# Fitting a helical minibinder to PorD

How can a binder cover exposed hydrophobic side chains while also satisfying the charges and backbone groups around them? That is the problem posed by this site on pyruvate synthase subunit PorD from Methanothermobacter thermautotrophicus. Every structure and outcome here is a computed prediction, with nothing measured at the bench.

Target sequence: MESLGATVKKPGSTVKNKTGSWRTFKPVLDKDKCIDCDNCILFCPEGCINREHEIDYDYCKGCGICAEKCPVKAIKMEREK

Starting binder, 71 residues: SNMMMRAAIYARIRDVRRALKSSKLSKAKKALYVEGLNYKEVFADKYAKEGDIDMMERLYNNVDLMMEMIQ

The two are predicted to dock like this:
């Protein structure tokens, strides 16, 4: 089944690795809730999250795995508009 | 080449699996790391098939970060 979520039609999007232009929601991490378990780092398929738990939105595809794997729900998917 | 990058990622994953085995991490934590490494292999294959060298480079760096996390 083809994805129906691809609404971005910008020139040059096929050349670069900046997949962030595809996402509608982005993960937002609340460091006050974070317990440093690093699940989000372990499971991010794009390698978008560093040891400081900062998310590289240039490469994040908005898949939501980090939010799903967070045991304390410190990561929430928020609309980017 | 993307096949050389894929091989490098798998080799680094092997290094991490070995370090994980001898690490002081808890049994539960080790299981999470193993699952994470299995994900890395799946995506290494995907990006190699797609020829996405930039993503493969990022994936390698992410696996390398796991080595530091095990310490």
């Amino acid at each position: 089944m083809e994805s129906l979520g691809a609404t971005v039609k910008k020139p040059g999007s096929t050349v670069k690795n900046k997949t962030g232009s595809w996402r509608t929601f982005k993960p937002v991490l609340d460091k006050d809730k974070c317990i440093d378990c690093d699940n989000c780092i372990l499971f991010c398929p794009e390698g978008c999250i560093n040891r400081e738990h900062e998310i590289d939105y240039d490469y994040c595809k908005g898949c939501g795995i980090c939010a799903e794997k967070c045991p304390v729900k410190a990561i929430k998917m928020e609309r980017e508009k | 080449s993307n096949m050389m990058m894929r091989a490098a990622i798998y080799a680094r994953i092997r290094d991490v699996r070995r370090a994980l085995k001898s690490s002081k991490l808890s049994k539960a934590k080790k299981a999470l790391y193993v699952e994470g490494l299995n994900y890395k292999e799946v995506f290494a294959d995907k990006y190699a098939k797609e020829g996405d060298i930039d993503m493969m480079e990022r994936l390698y760096n992410n696996v390398d970060l796991m080595m530091e996390m095990i310490q």

The binder's second and third helices lie across target L42, F43 and P45, with target E46 and K61 nearby. Below, target residues are always marked as such, and all others belong to the binder. Each variant is compared with the parent sequence, the best design so far, and its swaps are kept only if it outperforms that parent.

## The hydrophobic patch and its borders

Problem: Y39 rests against target F43, while A7 in helix 1 has no stable partner. What do A7K and Y39F do?

Solution: The pair is predicted to be neutral. F39 still meets target F43, suggesting that the ring suffices for this contact.

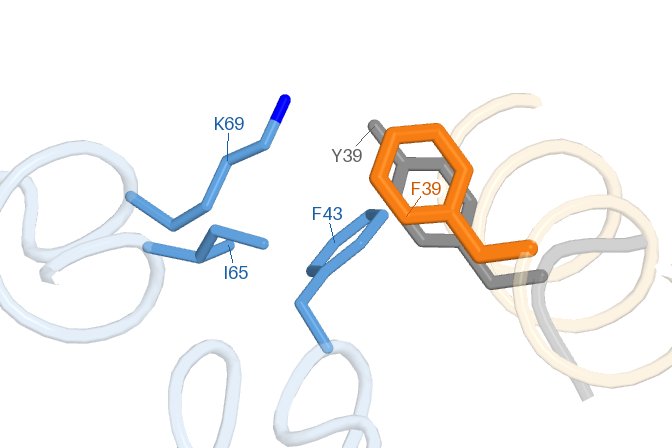
Y39F near target F43, I65 and K69, with the old side chain gray, the new one orange and target residues blue. In every panel, a dashed line is a polar contact in that particular model; some don't hold up in repeat predictions, and the text doesn't count them.

Problem: In helix 3, M66 lies against target L42 and E68 grazes target R51. How do M66W and E68W fare?

Solution: The variant underperforms in silico. It cannot be placed reliably, perhaps because two bulky rings are hard to accommodate.

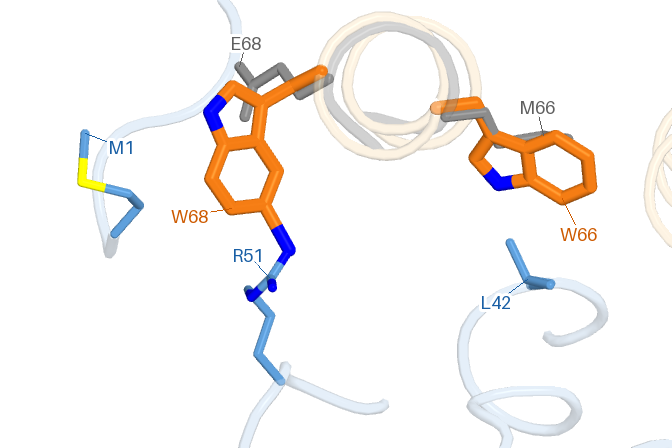
M66W and E68W with target M1, L42 and R51, the old binder overlaid on the new pose.

Problem: G36 in helix 2 only brushes target L42 and F43, and N61 in helix 3 lacks a partner. What follows from G36I and N61S?

Solution: The predicted effect is negligible. I36 nestles against both hydrophobic residues, but losses elsewhere, including R58's salt bridge to target D56, may offset that.

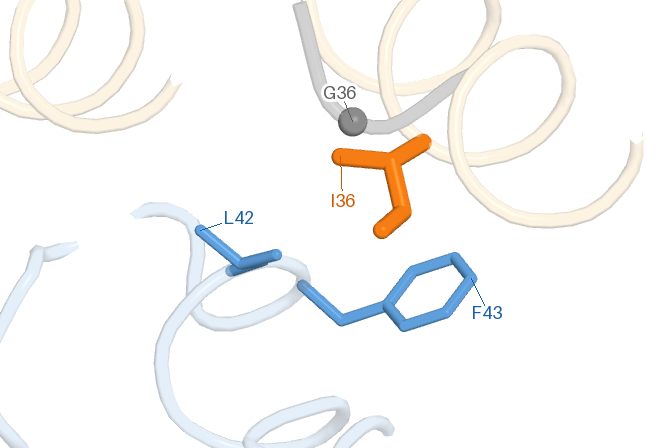
G36I beside target L42 and F43.

Problem: K29 hydrogen-bonds to the target C37 backbone, M55 touches target E46 and Y59, and S22 makes no lasting contact. What about S22T, K29R and M55R?

Solution: The variant matches the parent sequence in silico. R29 adds a hydrogen bond to target N39, and R55 pairs with target E46. Possibly cancelling these gains, R55 nears positive target K18 and K61, and R58 loses its backbone bonds.

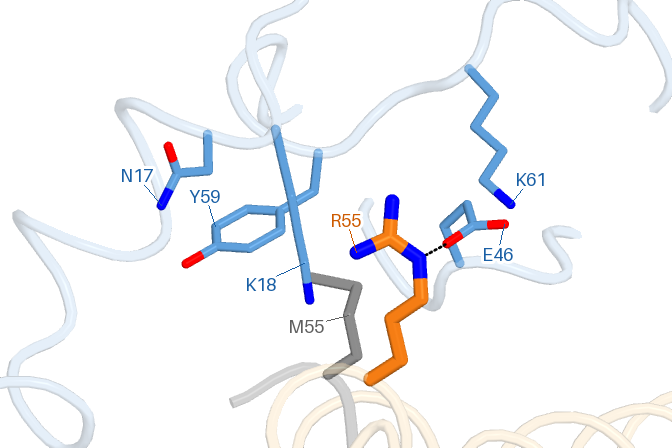
M55R among target K18, E46, Y59 and K61.

Problem: K40 donates a hydrogen bond to the target L42 backbone, while D54 has no steady partner. How do K40F and D54E compare?

Solution: They are predicted to be deleterious, and no dependable pose emerges. A likely reason is that phenylalanine cannot supply lysine's hydrogen bond.

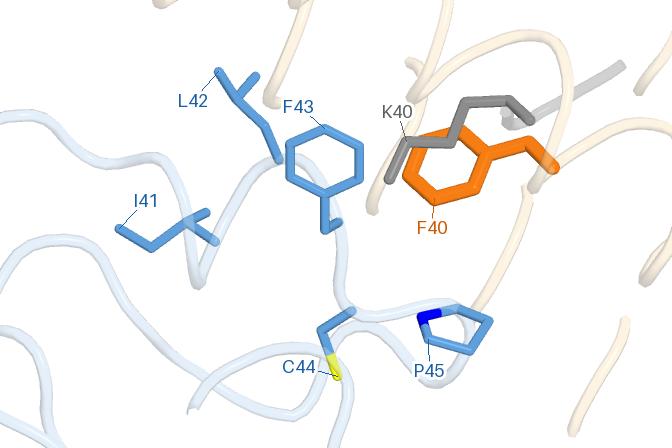
K40F near target I41, L42, F43 and P45.

Problem: Along helix 2, Y33 contacts target L42, G36 skims target L42 and F43, and the binder's own F43 covers target P45. What do Y33W, G36A and F43Y bring?

Solution: This variant outperforms in silico and becomes the parent sequence. Both rings keep their partners, and A36 settles against target L42 and F43. Alanine may fill a gap and stabilize the helix, though no swap can be credited alone.

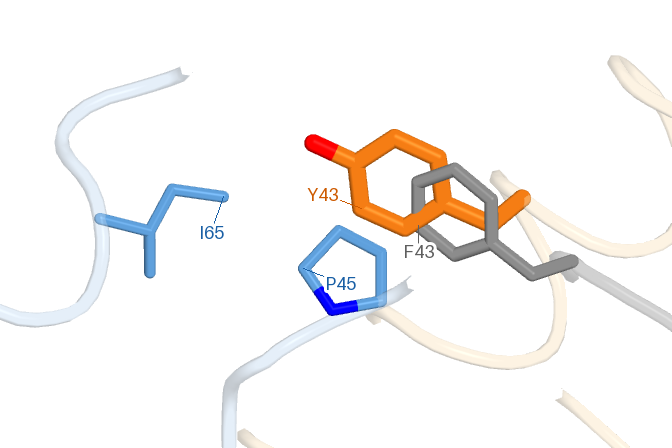
Binder F43Y beside target P45 and I65.

## The target's E46 loop and the outer rim

Problem: W33 touches target L42. R58 hydrogen-bonds to the backbone of target E46 and G47 and leans on target Y59. What happens with W33M and R58I?

Solution: The predicted effect is negative, and the binder's placement becomes uncertain. Losing arginine's hydrogen bonds, tryptophan's broad surface or both could be responsible.

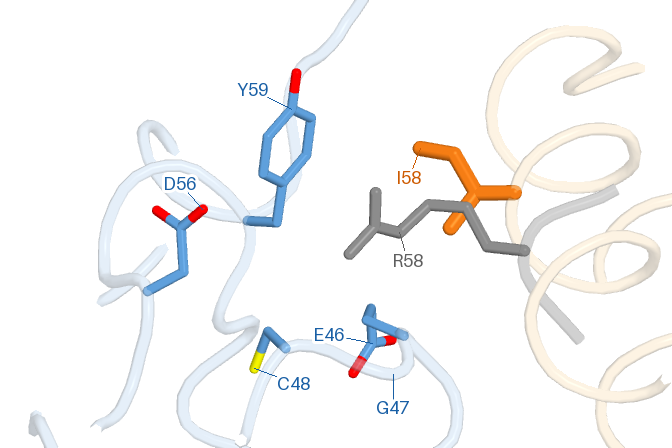
R58I near target E46, G47, D56 and Y59.

Problem: K29 now just grazes target C37, and M55 still lies against target E46 and Y59. How do K29R and M55R perform here?

Solution: They are predicted to be strongly beneficial, and both are kept. R29 hydrogen-bonds to target N39 and the target C37 backbone. R55 and R58 both form salt bridges with target E46, and Y47 bonds to the target P45 backbone. This polar network plausibly explains the gain. The earlier neutral result with these swaps included S22T and lacked W33, A36 and Y43, so context appears to matter.

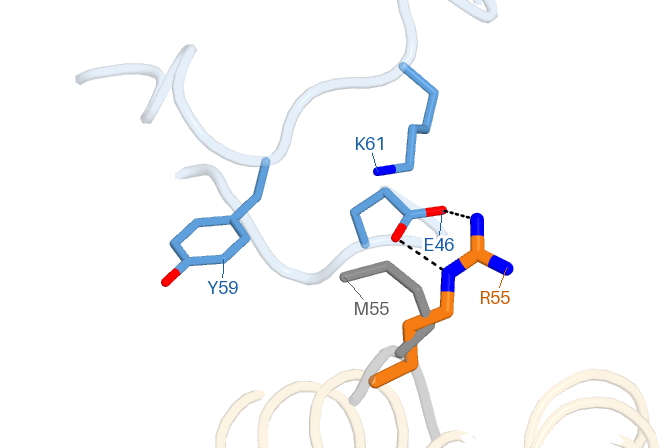
M55R with target E46, Y59 and K61.

Problem: Y47 bonds to the target P45 backbone, and L65 rests on target R51. What comes of Y47V and L65E?

Solution: The variant underperforms badly in silico. Both positions lose their contacts and the binder shifts, suggesting that one or both help hold it in place.

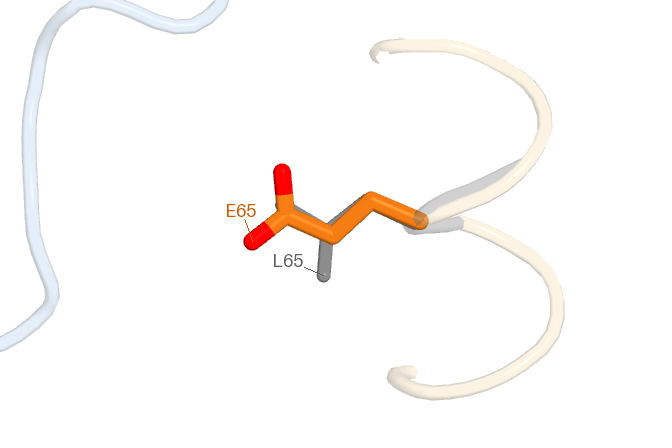
L65E, with the old binder overlaid on the new pose.

Problem: Neither S22 in helix 1 nor E41 in helix 2 consistently touches the target. What do S22T and E41T do?

Solution: The pair is predicted to be deleterious. Neither threonine gains a partner, yet R58 loses its bonds to target E46. The contacts do not reveal why.

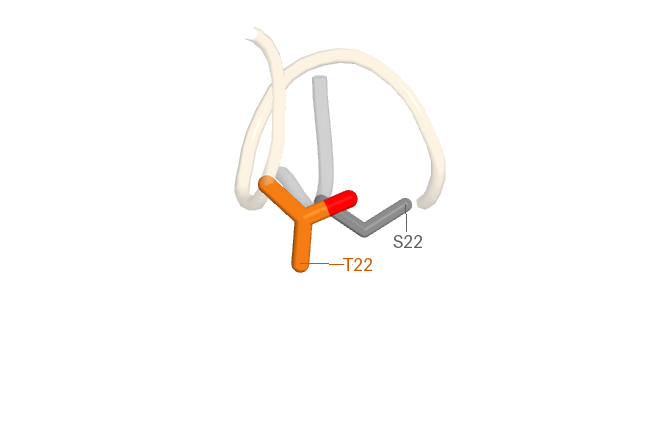
S22T, with no target residue close enough to draw.

Problem: S22 and the helix 2 residues V42 and E50 all lack stable target contacts. How do S22T, V42G and E50Q fare?

Solution: Their predicted effect is neutral. All three positions remain unengaged, which may explain the tolerance.

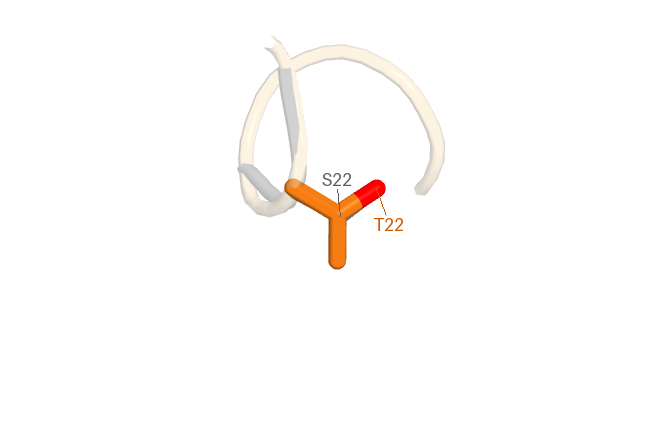
S22T, with the old binder superimposed on the new pose.

Problem: W33 covers target L42, and R55 pairs with target E46 near target K61. What if W33Y and R55M restore the starting residues?

Solution: The variant underperforms in silico. Y33 still meets target L42 and M55 touches target E46 and Y59, but both salt bridges to target E46 vanish. That loss is a plausible cause, although the smaller ring may contribute.

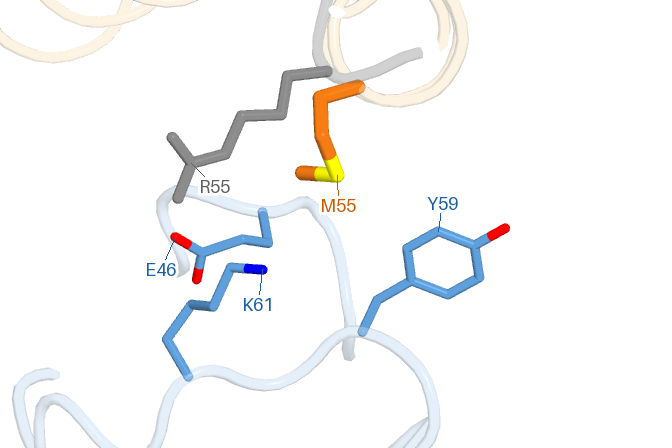
R55M beside target E46, Y59 and K61.

Problem: K40, R58 and N62 hydrogen-bond to the backbone of target L42, E46 and I41 respectively, and R58 also makes a salt bridge. What follows from K40T, R58H and N62L?

Solution: The predicted effect is negative. T40 loses contact, H58 keeps the backbone bond without the salt bridge, and L62 merely rests against target I41. The thinner polar network is probably responsible.

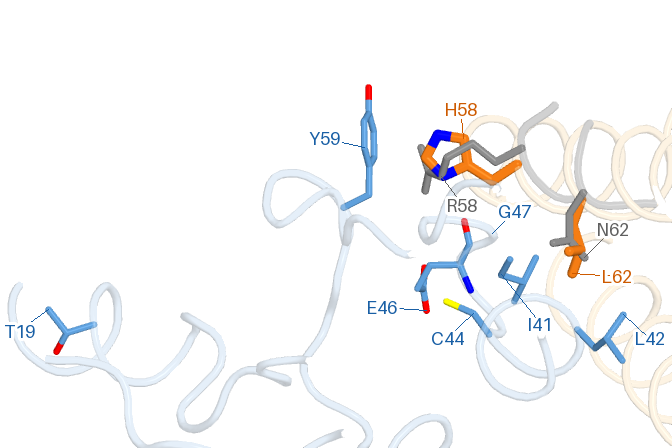
R58H and N62L near target I41, E46, G47 and Y59.

Problem: K46 and K49, late in helix 2, have no persistent target partners. What do K46M and K49D change?

Solution: The pair is predicted to be beneficial and joins the parent sequence. Neither new residue makes a stable contact, so direct interactions do not explain the gain. Reduced positive charge may ease the approach to target K61.

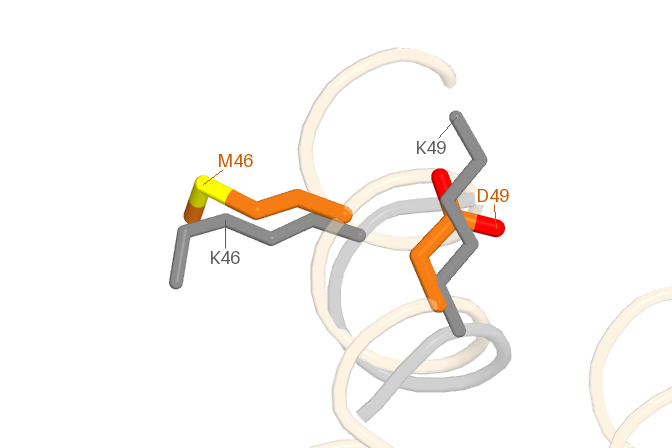
K46M and K49D, with no target residue close enough to draw.

Problem: V42 and E50 remain without steady partners. How do V42G and E50Q fare in this parent sequence?

Solution: Here they underperform in silico. G42 brushes target K10, G12 and S13, while R58 loses its salt bridge and N62 its backbone bond. Glycine may loosen the helix, but why the earlier variant tolerates it is unclear.

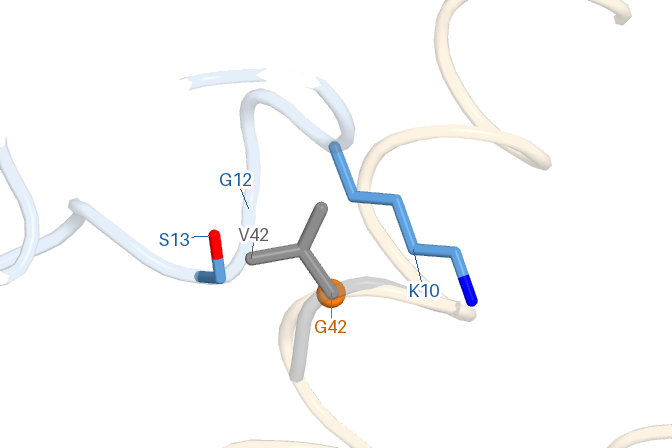
V42G near target K10, G12 and S13, the old binder overlaid on the new pose.

## Around target L42 and F43

Problem: A36 sits against target L42 and F43, and Y47 bonds to the target P45 backbone. What do A36V and Y47L do?

Solution: The predicted effect is strongly negative. V36 retains both contacts, whereas L47 has none. Since isoleucine is tolerated at position 36 in an earlier variant, suspicion falls more on losing Y47.

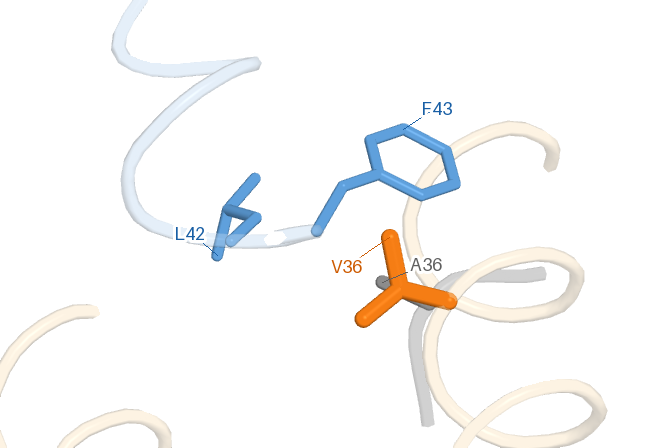
A36V beside target L42 and F43.

Problem: A36 contacts the same hydrophobic pair, and E68 lightly touches target R51. What about A36S and E68Y?

Solution: They are predicted to be highly deleterious. S36 keeps its packing and bonds to the target L42 backbone, and Y68 rests on target R51. However, R58 loses its salt bridge and M69 leaves target L42. These losses, or the cost of burying a hydroxyl, may outweigh the additions.

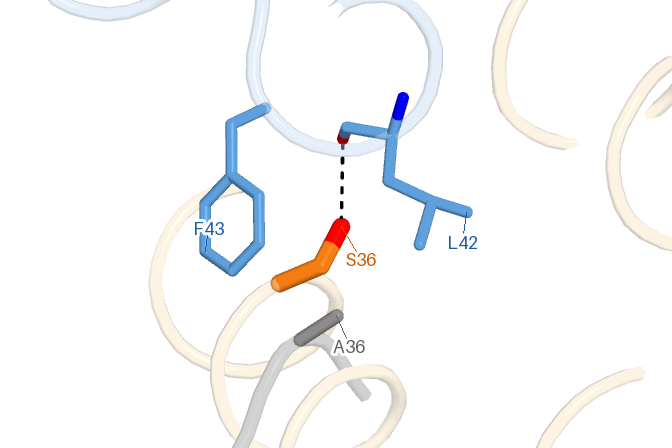
A36S with target L42 and F43.

Problem: R29 bonds to target C37 and N39, Y39 meets target F43, and K40 bonds to the target L42 backbone. How do R29K, Y39L and K40F perform?

Solution: The variant underperforms by a wide margin in silico, with no trustworthy pose. Both variants containing K40F lose their placement, which hints at a role for lysine's hydrogen bond without isolating it.

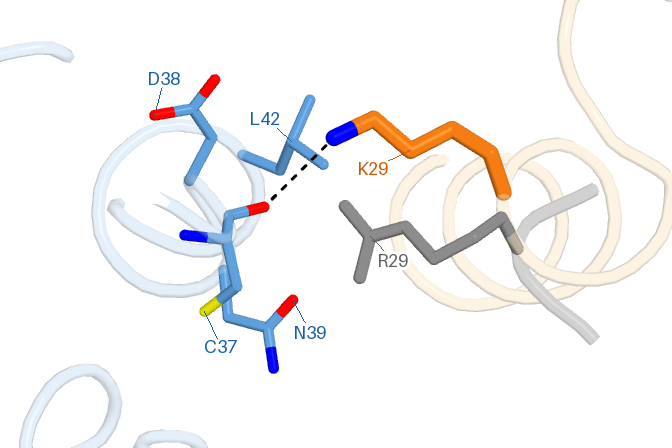
R29K near target C37, D38, N39 and L42.

## The interface as a whole

The best design carries K29R, Y33W, G36A, F43Y, K46M, K49D and M55R. It far outperforms the starting binder in silico, and its predicted interface is moderately confident.

Final sequence: SNMMMRAAIYARIRDVRRALKSSKLSKARKALWVEALNYKEVYADMYADEGDIDRMERLYNNVDLMMEMIQ

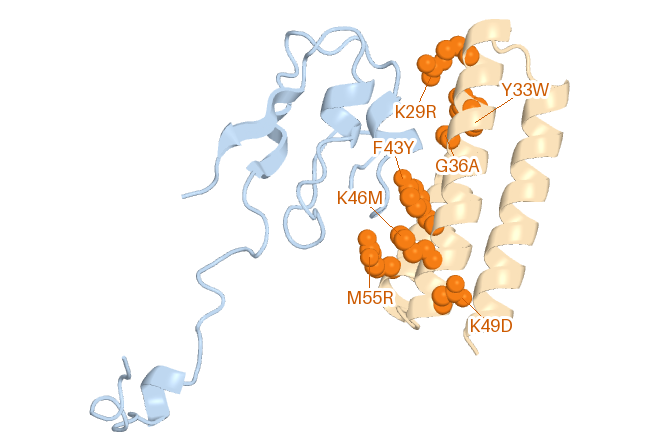
The final complex, with the target pale blue, the binder pale orange and side chains that differ from the start as orange spheres.

The predictions favor a hydrophobic face over target L42, F43 and P45, with aromatic rings at binder positions 33, 39 and 43, alanine at 36, and support from L32, M66 and M69. Around it, they favor side chains that can hydrogen-bond to the target backbone: R29, K40, Y47, R58 and N62. Arginines at 55 and 58 complement target E46, while less positive charge at 46 and 49 appears helpful.

They disfavor variants that replace Y47, K40 or R58 with purely hydrophobic residues, put large rings near the end of helix 3, or bring polar residues to positions 36 and 65. Because these swaps all come in combinations, each preference is an inference, and even positions outside the interface can respond differently in another parent sequence.